# Variants of a minibinder against an AsnC-type HTH protein

A threonine partway along a β-strand marked the site on this target, an HTH asnC-type domain-containing protein from Pseudomonadota. Nearby lay a helix carrying both nonpolar and charged side chains.

Target sequence: MNIALDAKDRRILEHLQADARLTLAEVGRRVHLSQPAVAERVRRMEAAGVITGYHATVDPSSLGYGIAAFIRIARGAHDTPVETVAAALPQVVECHSITGDDCSMVKVVAGSVGELEKVIAEFTRCGVTSTSLILSSSVQRKVLRGA

Starting minibinder, 94 residues: GEREREREREREAQRGFRRMLELFVQLADELKALKRKGDDPKIRKKIKKLKKQIREQAEENKKHPDPNAFKTITIEVDGKAYEAKANMVGPPDQ

Folding the sequences together gives this model.
Amino acid sequence: MNIALDAKDRRILEHLQADARLTLAEVGRRVHLSQPAVAERVRRMEAAGVITGYHATVDPSSLGYGIAAFIRIARGAHDTPVETVAAALPQVVECHSITGDDCSMVKVVAGSVGELEKVIAEFTRCGVTSTSLILSSSVQRKVLRGA
Amino acid sequence: GEREREREREREAQRGFRRMLELFVQLADELKALKRKGDDPKIRKKIKKLKKQIREQAEENKKHPDPNAFKTITIEVDGKAYEAKANMVGPPDQ
């Protein structure tokens, strides 16, 4: 769906990206709209796919996942789809097709070196892998503002 | 024979891969700790020692090249990339 976003729509999106637990009344106070006006705009943006969802963000280390990594997989002539393996593994938190010769990039979390090694092994069925450990993440989720 | 030597090279490469992965994880943990706790001389010492161990392990791994390797791990230490490569699945003793 295609909708045009005005300045108030963009400000609503900024507030919801920063704190999705804000009530629509609170968002209205911040953007100078009534709660029903905010609700209508939010509903419209949800229906159009501008707002794609609402989610808690979680620190993986608090769940026992002290390791994070990117694995690049170059498939070549291999038969196993990366997407199929990624969907089956709870350690995979992102899976992307990227430029290159049939390449994918997955982001994984693991609780131990052994667990990470097993995840890497699963992707060798898909192709040649290259793993980079994430040492730090200085920017993870930033409020997107309009152009 | 040649098949036995090839399997020995694969096992050595896998051991080098596993050791390098362990060092990378330890370094990542110490870098996180330094950021969280601030400048701590004990953590700095551990980081310096780990960086040295990574460089030494990378040189050792070069002695066991596997041109058919299908998995690679990489880290950048002080602007220089270090890697380990292997083609065995899982730990060396599988």
């Amino acid at each position: 769906m295609n909708i045009a976003l005005d300045a108030k729509d963009r400000r609503i999106l900024e507030h919801l990206q920063a704190d999705a637990r804000l009530t629509l009344a609170e968002v209205g106070r911040r953007v100078h709209l009534s709660q029903p006006a905010v609700a209508e705009r939010v509903r419209r943006m949800e229906a159009a796919g501008v707002i794609t969802g609402y989610h808690a963000t979680v620190d993986p280390s608090s769940l026992g996942y002290g390791i994070a990594a990117f694995i690049r997989i170059a498939r070549g002539a291999h038969d196993t789809p990366v997407e199929t393996v990624a969907a089956a593994l709870p350690q995979v938190v992102e899976c992307h097709s990227i430029t290159g010769d049939d390449c994918s990039m997955v982001k994984v979390v693991a609780g131990s070196v052994g667990e990470l090694e097993k995840v890497i092994a699963e992707f060798t069925r898909c192709g040649v892998t290259s793993t980079s450990l994430i040492l730090s993440s200085s920017v993870q989720r930033k409020v997107l503002r309009g152009a | 024979g040649e098949r036995e030597r090839e399997r020995e090279r694969e096992r050595e490469a896998q051991r080098g891969f596993r050791r390098m992965l362990e060092l990378f994880v330890q370094l990542a943990d110490e870098l996180k700790a330094l950021k969280r706790k601030g400048d701590d001389p004990k953590i700095r010492k551990k980081i310096k020692k780990l960086k040295k161990q990574i460089r030494e392990q990378a040189e050792e791994n070069k002695k066991h090249p596997d041109p058919n390797a299908f998995k690679t791990i990489t880290i950048e230490v002080d602007g220089k990339a270090y890697e380990a490569k292997a083609n065995m699945v899982g730990p060396p003793d599988q």

All structures and binding effects described here were computed, and none was measured. Each variant added a binder mutation to the baseline, the best design at that point.

## I73M

Binder I73 sat in the first strand, with unknown contacts because the starting design could not be placed reliably on the target. I73M made the binder neither tighter nor looser in the prediction. The placement stayed uncertain, and isoleucine was kept.

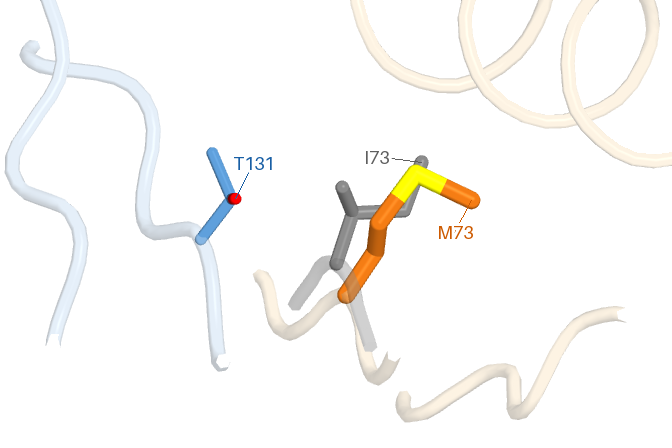
Binder mutation I73M near target T131, with the old side chain in gray, the new one in orange and target residues in blue. Only one of the repeated predictions is pictured each time, with dashes for its possible hydrogen bonds; the description keeps to bonds found in a majority of the models.

## P91L

Binder P91 lay in a loop near the C-terminus, with no partners that could be assigned. With P91L made, the binder was expected to bind equally well. Exchanging the rigid ring for leucine did not settle the binding mode, and the baseline stood.

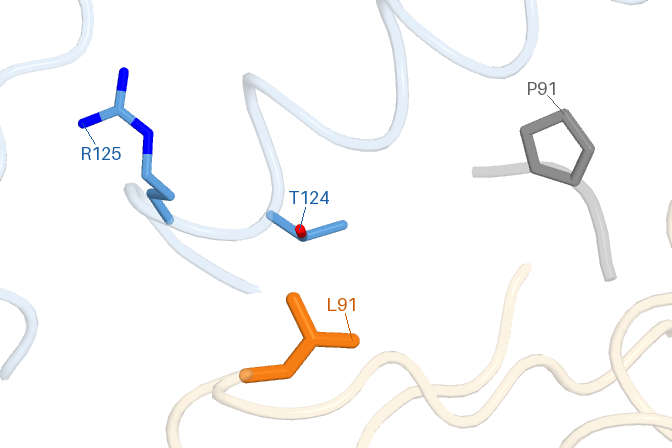
P91L near target T124 and R125, with the old binder laid onto the new pose.

## T72V

Binder T72, in the first strand, also had unresolved contacts. With T72V in place, the modelled binder appeared to match the baseline. Swapping a hydroxyl for a methyl left the complex poorly defined, and threonine stayed.

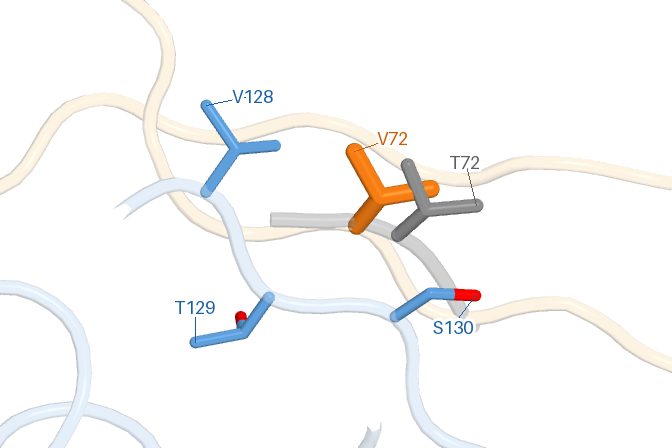
T72V beside target V128, T129 and S130.

## L21H

Binder L21 belonged to the first helix, and its partners were still uncertain. After L21H, the binder was predicted to hold the target more loosely than the baseline did. No dependable structure explained the loss, although a polar ring may have been a poor substitute for a hydrophobic side chain. Leucine was retained.

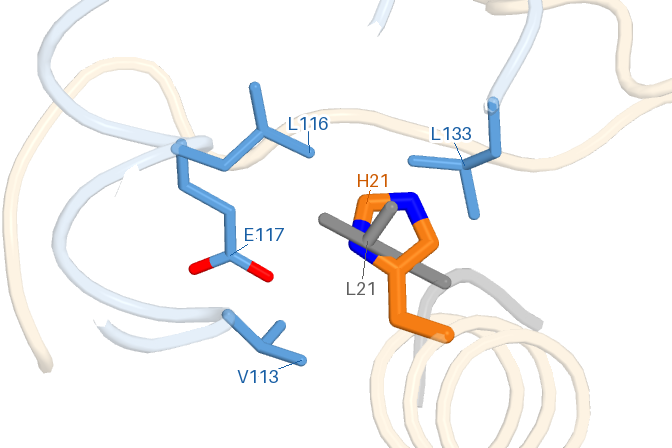
L21H among target V113, L116, E117 and L133.

## K71L

Binder K71 put a long, charged side chain on the first strand, without assignable contacts. K71L left predicted binding about where it was. Removing the charge in this way produced no clear binding mode, and the mutation was set aside.

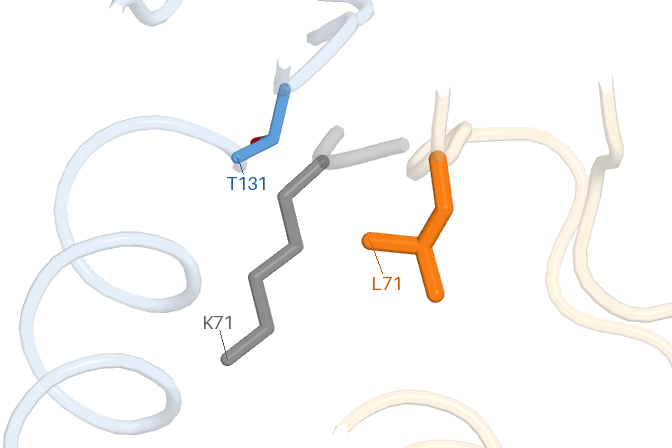
K71L near target T131, with the old binder superimposed on the new pose.

## K71S

The same binder lysine, its contacts still unknown, was shortened to serine. With K71S made, the binder was expected to bind the target better. The complex now had a credible arrangement, in which S71 hydrogen-bonded to target T129. A small hydroxyl-bearing side chain probably let the two strands approach in a way that lysine and leucine had not. K71S entered the baseline.

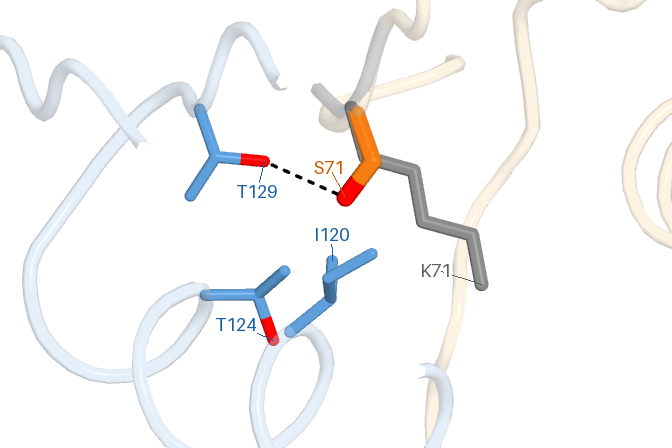
K71S with target I120, T124 and T129.

## M88F

Binder loop residue M88 rested against E117, I120 and A121 on the target helix. With M88F in place, the binder appeared to equal the baseline in computed binding. The ring kept contact with target E117 and A121 but not I120, suggesting that aromatic bulk offered nothing over a flexible chain. Methionine stayed.

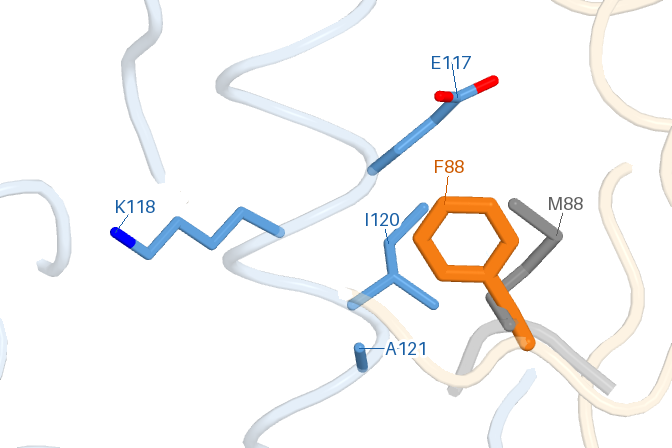
M88F alongside target E117, K118, I120 and A121.

## F70N

Binder F70, in the first strand, shared a backbone hydrogen bond with target T129. After F70N, the modelled binder held the target far more tightly than the baseline did. N70 preserved that bond and settled against target T124. Elsewhere, binder M88 gained a backbone hydrogen bond to target T124, and binder D93 formed a salt bridge with target R125. The smaller, polar amide plausibly fitted better where the target helix gave way to the strand. F70N was carried forward.

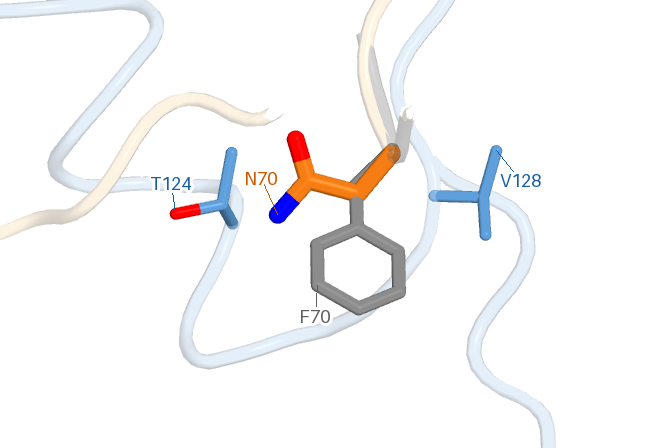
F70N near target T124 and V128.

## V89S

Binder loop residue V89 only grazed target A121 and T124. V89S made the binder a tighter one in the prediction and joined the baseline. Serine brushed target T124 alone. The newly gained bonds from binder M88 and D93 disappeared, as did a contact between binder P91 and target E122. These losses did not explain the improvement, though they suggested that those loop interactions were dispensable.

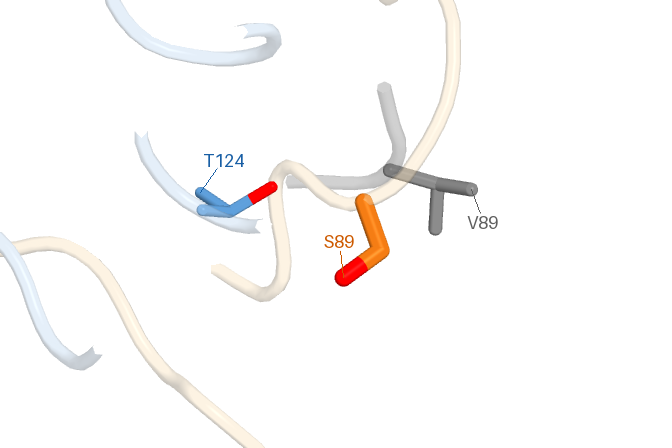
V89S beside target T124.

## N70P

Binder N70 lay against target T124 and bonded through its backbone to target T129. With N70P made, the binder was expected to bind far worse. Proline retained the backbone bond but lost the T124 contact. Its ring may also have strained the start of the strand, while offering no polar side chain. Asparagine was kept.

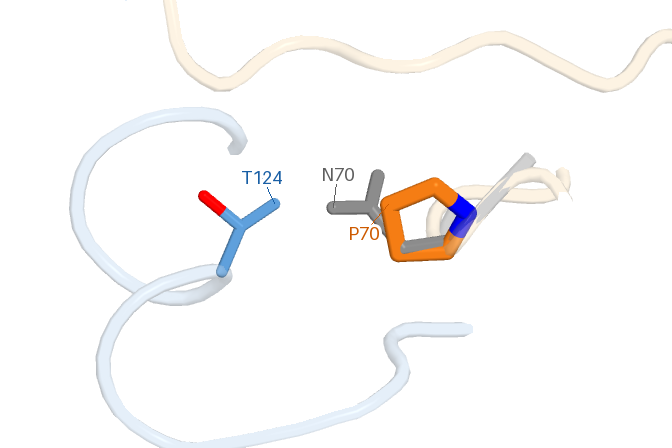
N70P next to target T124.

## S71Q

Binder S71 supplied a hydrogen bond to target T129. With S71Q in place, the modelled binder appeared to underperform the baseline by a wide margin. Glutamine gave up that bond and leaned on target I120 and T124, while binder F17 lost contact with I120. A new hydrogen bond from binder T74 to target S132 did not compensate. The longer side chain probably crowded the interface, and it was not adopted.

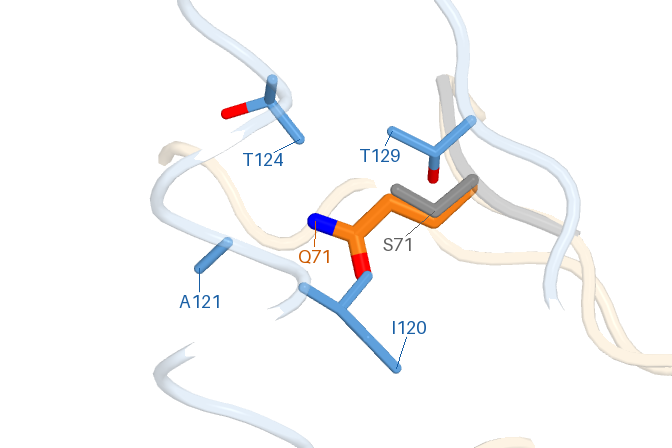
S71Q among target I120, A121, T124 and T129.

## N70E

Binder N70, still touching target T124 and paired with T129, was changed to glutamate. After N70E, the binder was predicted to hold on more loosely than the baseline did. The backbone bond survived, but E70 left T124 to contact target V128 and hydrogen-bond to target H78. Like phenylalanine and proline, it lacked the T124 contact, which hinted that this contact mattered. N70 remained.

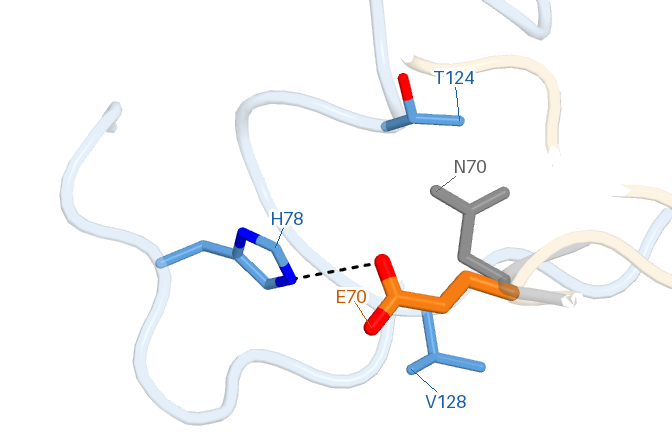
N70E with target H78, T124 and V128.

## K35L

Binder K35, in the first helix, made no consistent contact with the target. K35L made computed binding neither tighter nor looser. Leucine just reached target S136, probably too peripheral a touch to bury much surface. The baseline was unchanged.

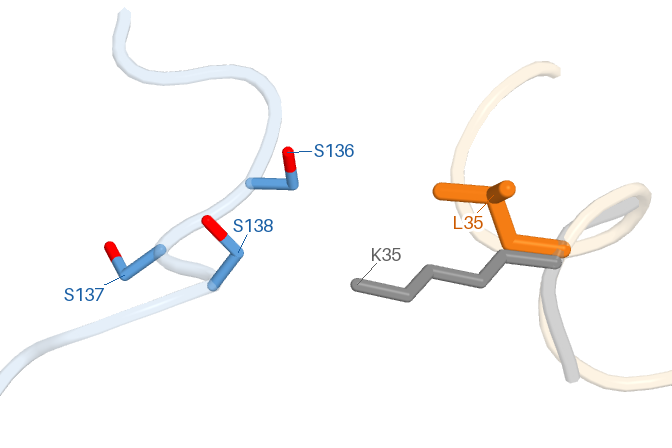
K35L near target S136, S137 and S138.

## F24G

Binder F24 extended from the first helix onto target L133. With F24G made, the binder was expected to bind better. Glycine only skimmed target L133 and L135, but binder I73 now met L133, while binder L21 lost contact with target L116. Glycine usually destabilizes a helix, so the benefit may have come from clearing room for the binder strand. F24G was carried forward.

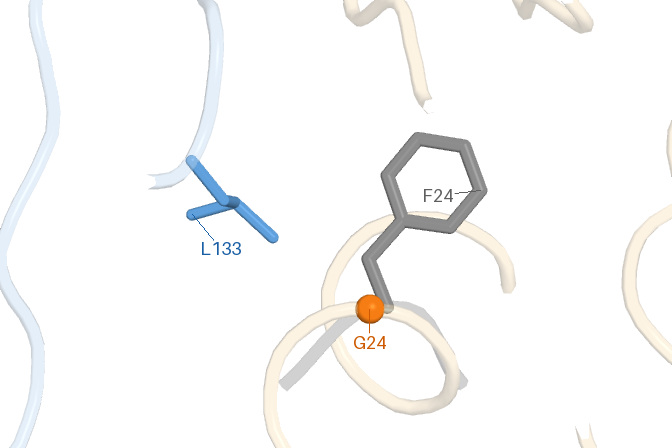
F24G beside target L133.

## S71H

Binder S71, hydrogen-bonded to target T129, was replaced with histidine. After S71H, the modelled binder held the target far more loosely than the baseline did. The ring pressed against target I120, T124 and T129 without the hydrogen bond. Binder L21 gained contacts with target L116 and L133, but binder F17 again lost target I120. The resemblance to glutamine pointed to limited space, and serine was retained.

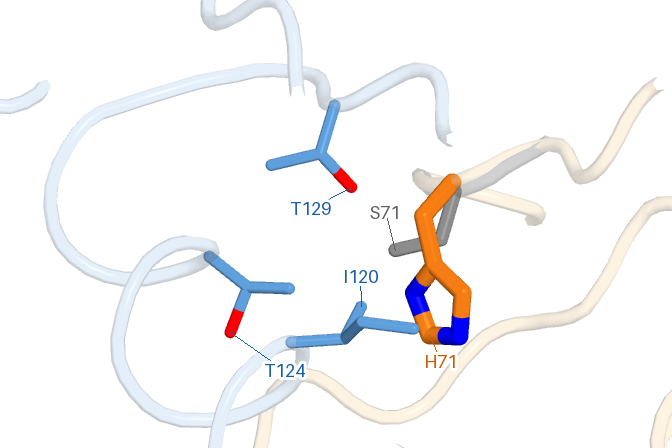
S71H among target I120, T124 and T129.

## F24G+F70N+K71S+V89S

The best design overall combined these four mutations. It was predicted to bind far better than the starting design, with a confidently modelled interface.

Final sequence: GEREREREREREAQRGFRRMLELGVQLADELKALKRKGDDPKIRKKIKKLKKQIREQAEENKKHPDPNANSTITIEVDGKAYEAKANMSGPPDQ

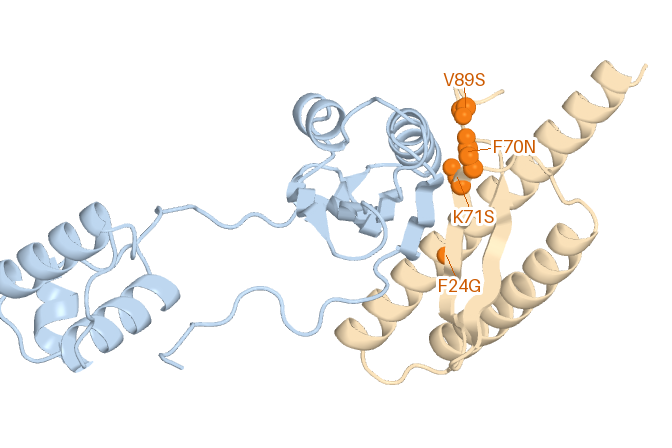
The whole final complex, with the target in pale blue, the binder in pale orange and the side chains that differ from the start as orange spheres.

## What the target wanted from a binder

The predictions favored a binder strand paired with the target strand, using the backbones of binder N70, T72 and T74 to hydrogen-bond with target T129 and T131. Compact polar side chains did best at the start of this strand: asparagine at binder position 70 against target T124, and serine at 71 bonded to target T129. Farther along, hydrophobic binder I73 covered target T131 and L133.

The binder helix supplied a largely nonpolar face. Its F17 met target I120, L21 met target V113 and E117, V25 met target I67, V113 and L133, and A28 and L31 met target L135. Binder R18 formed a salt bridge with target E117, and binder E22 touched target V113. Of these helix residues only L21 was varied, so the roles of the others rested on the structure alone. In the binder loop, M88 lay against target E117 and I120, and serine was preferred to valine at 89.

The predictions disfavored larger side chains at binder position 71, phenylalanine, proline or glutamate at 70, and histidine at 21, the last judged without a reliable structure. At 24, glycine outranked phenylalanine. Overall, they favored leaving the strands room to pair over adding bulk to reach more of the target.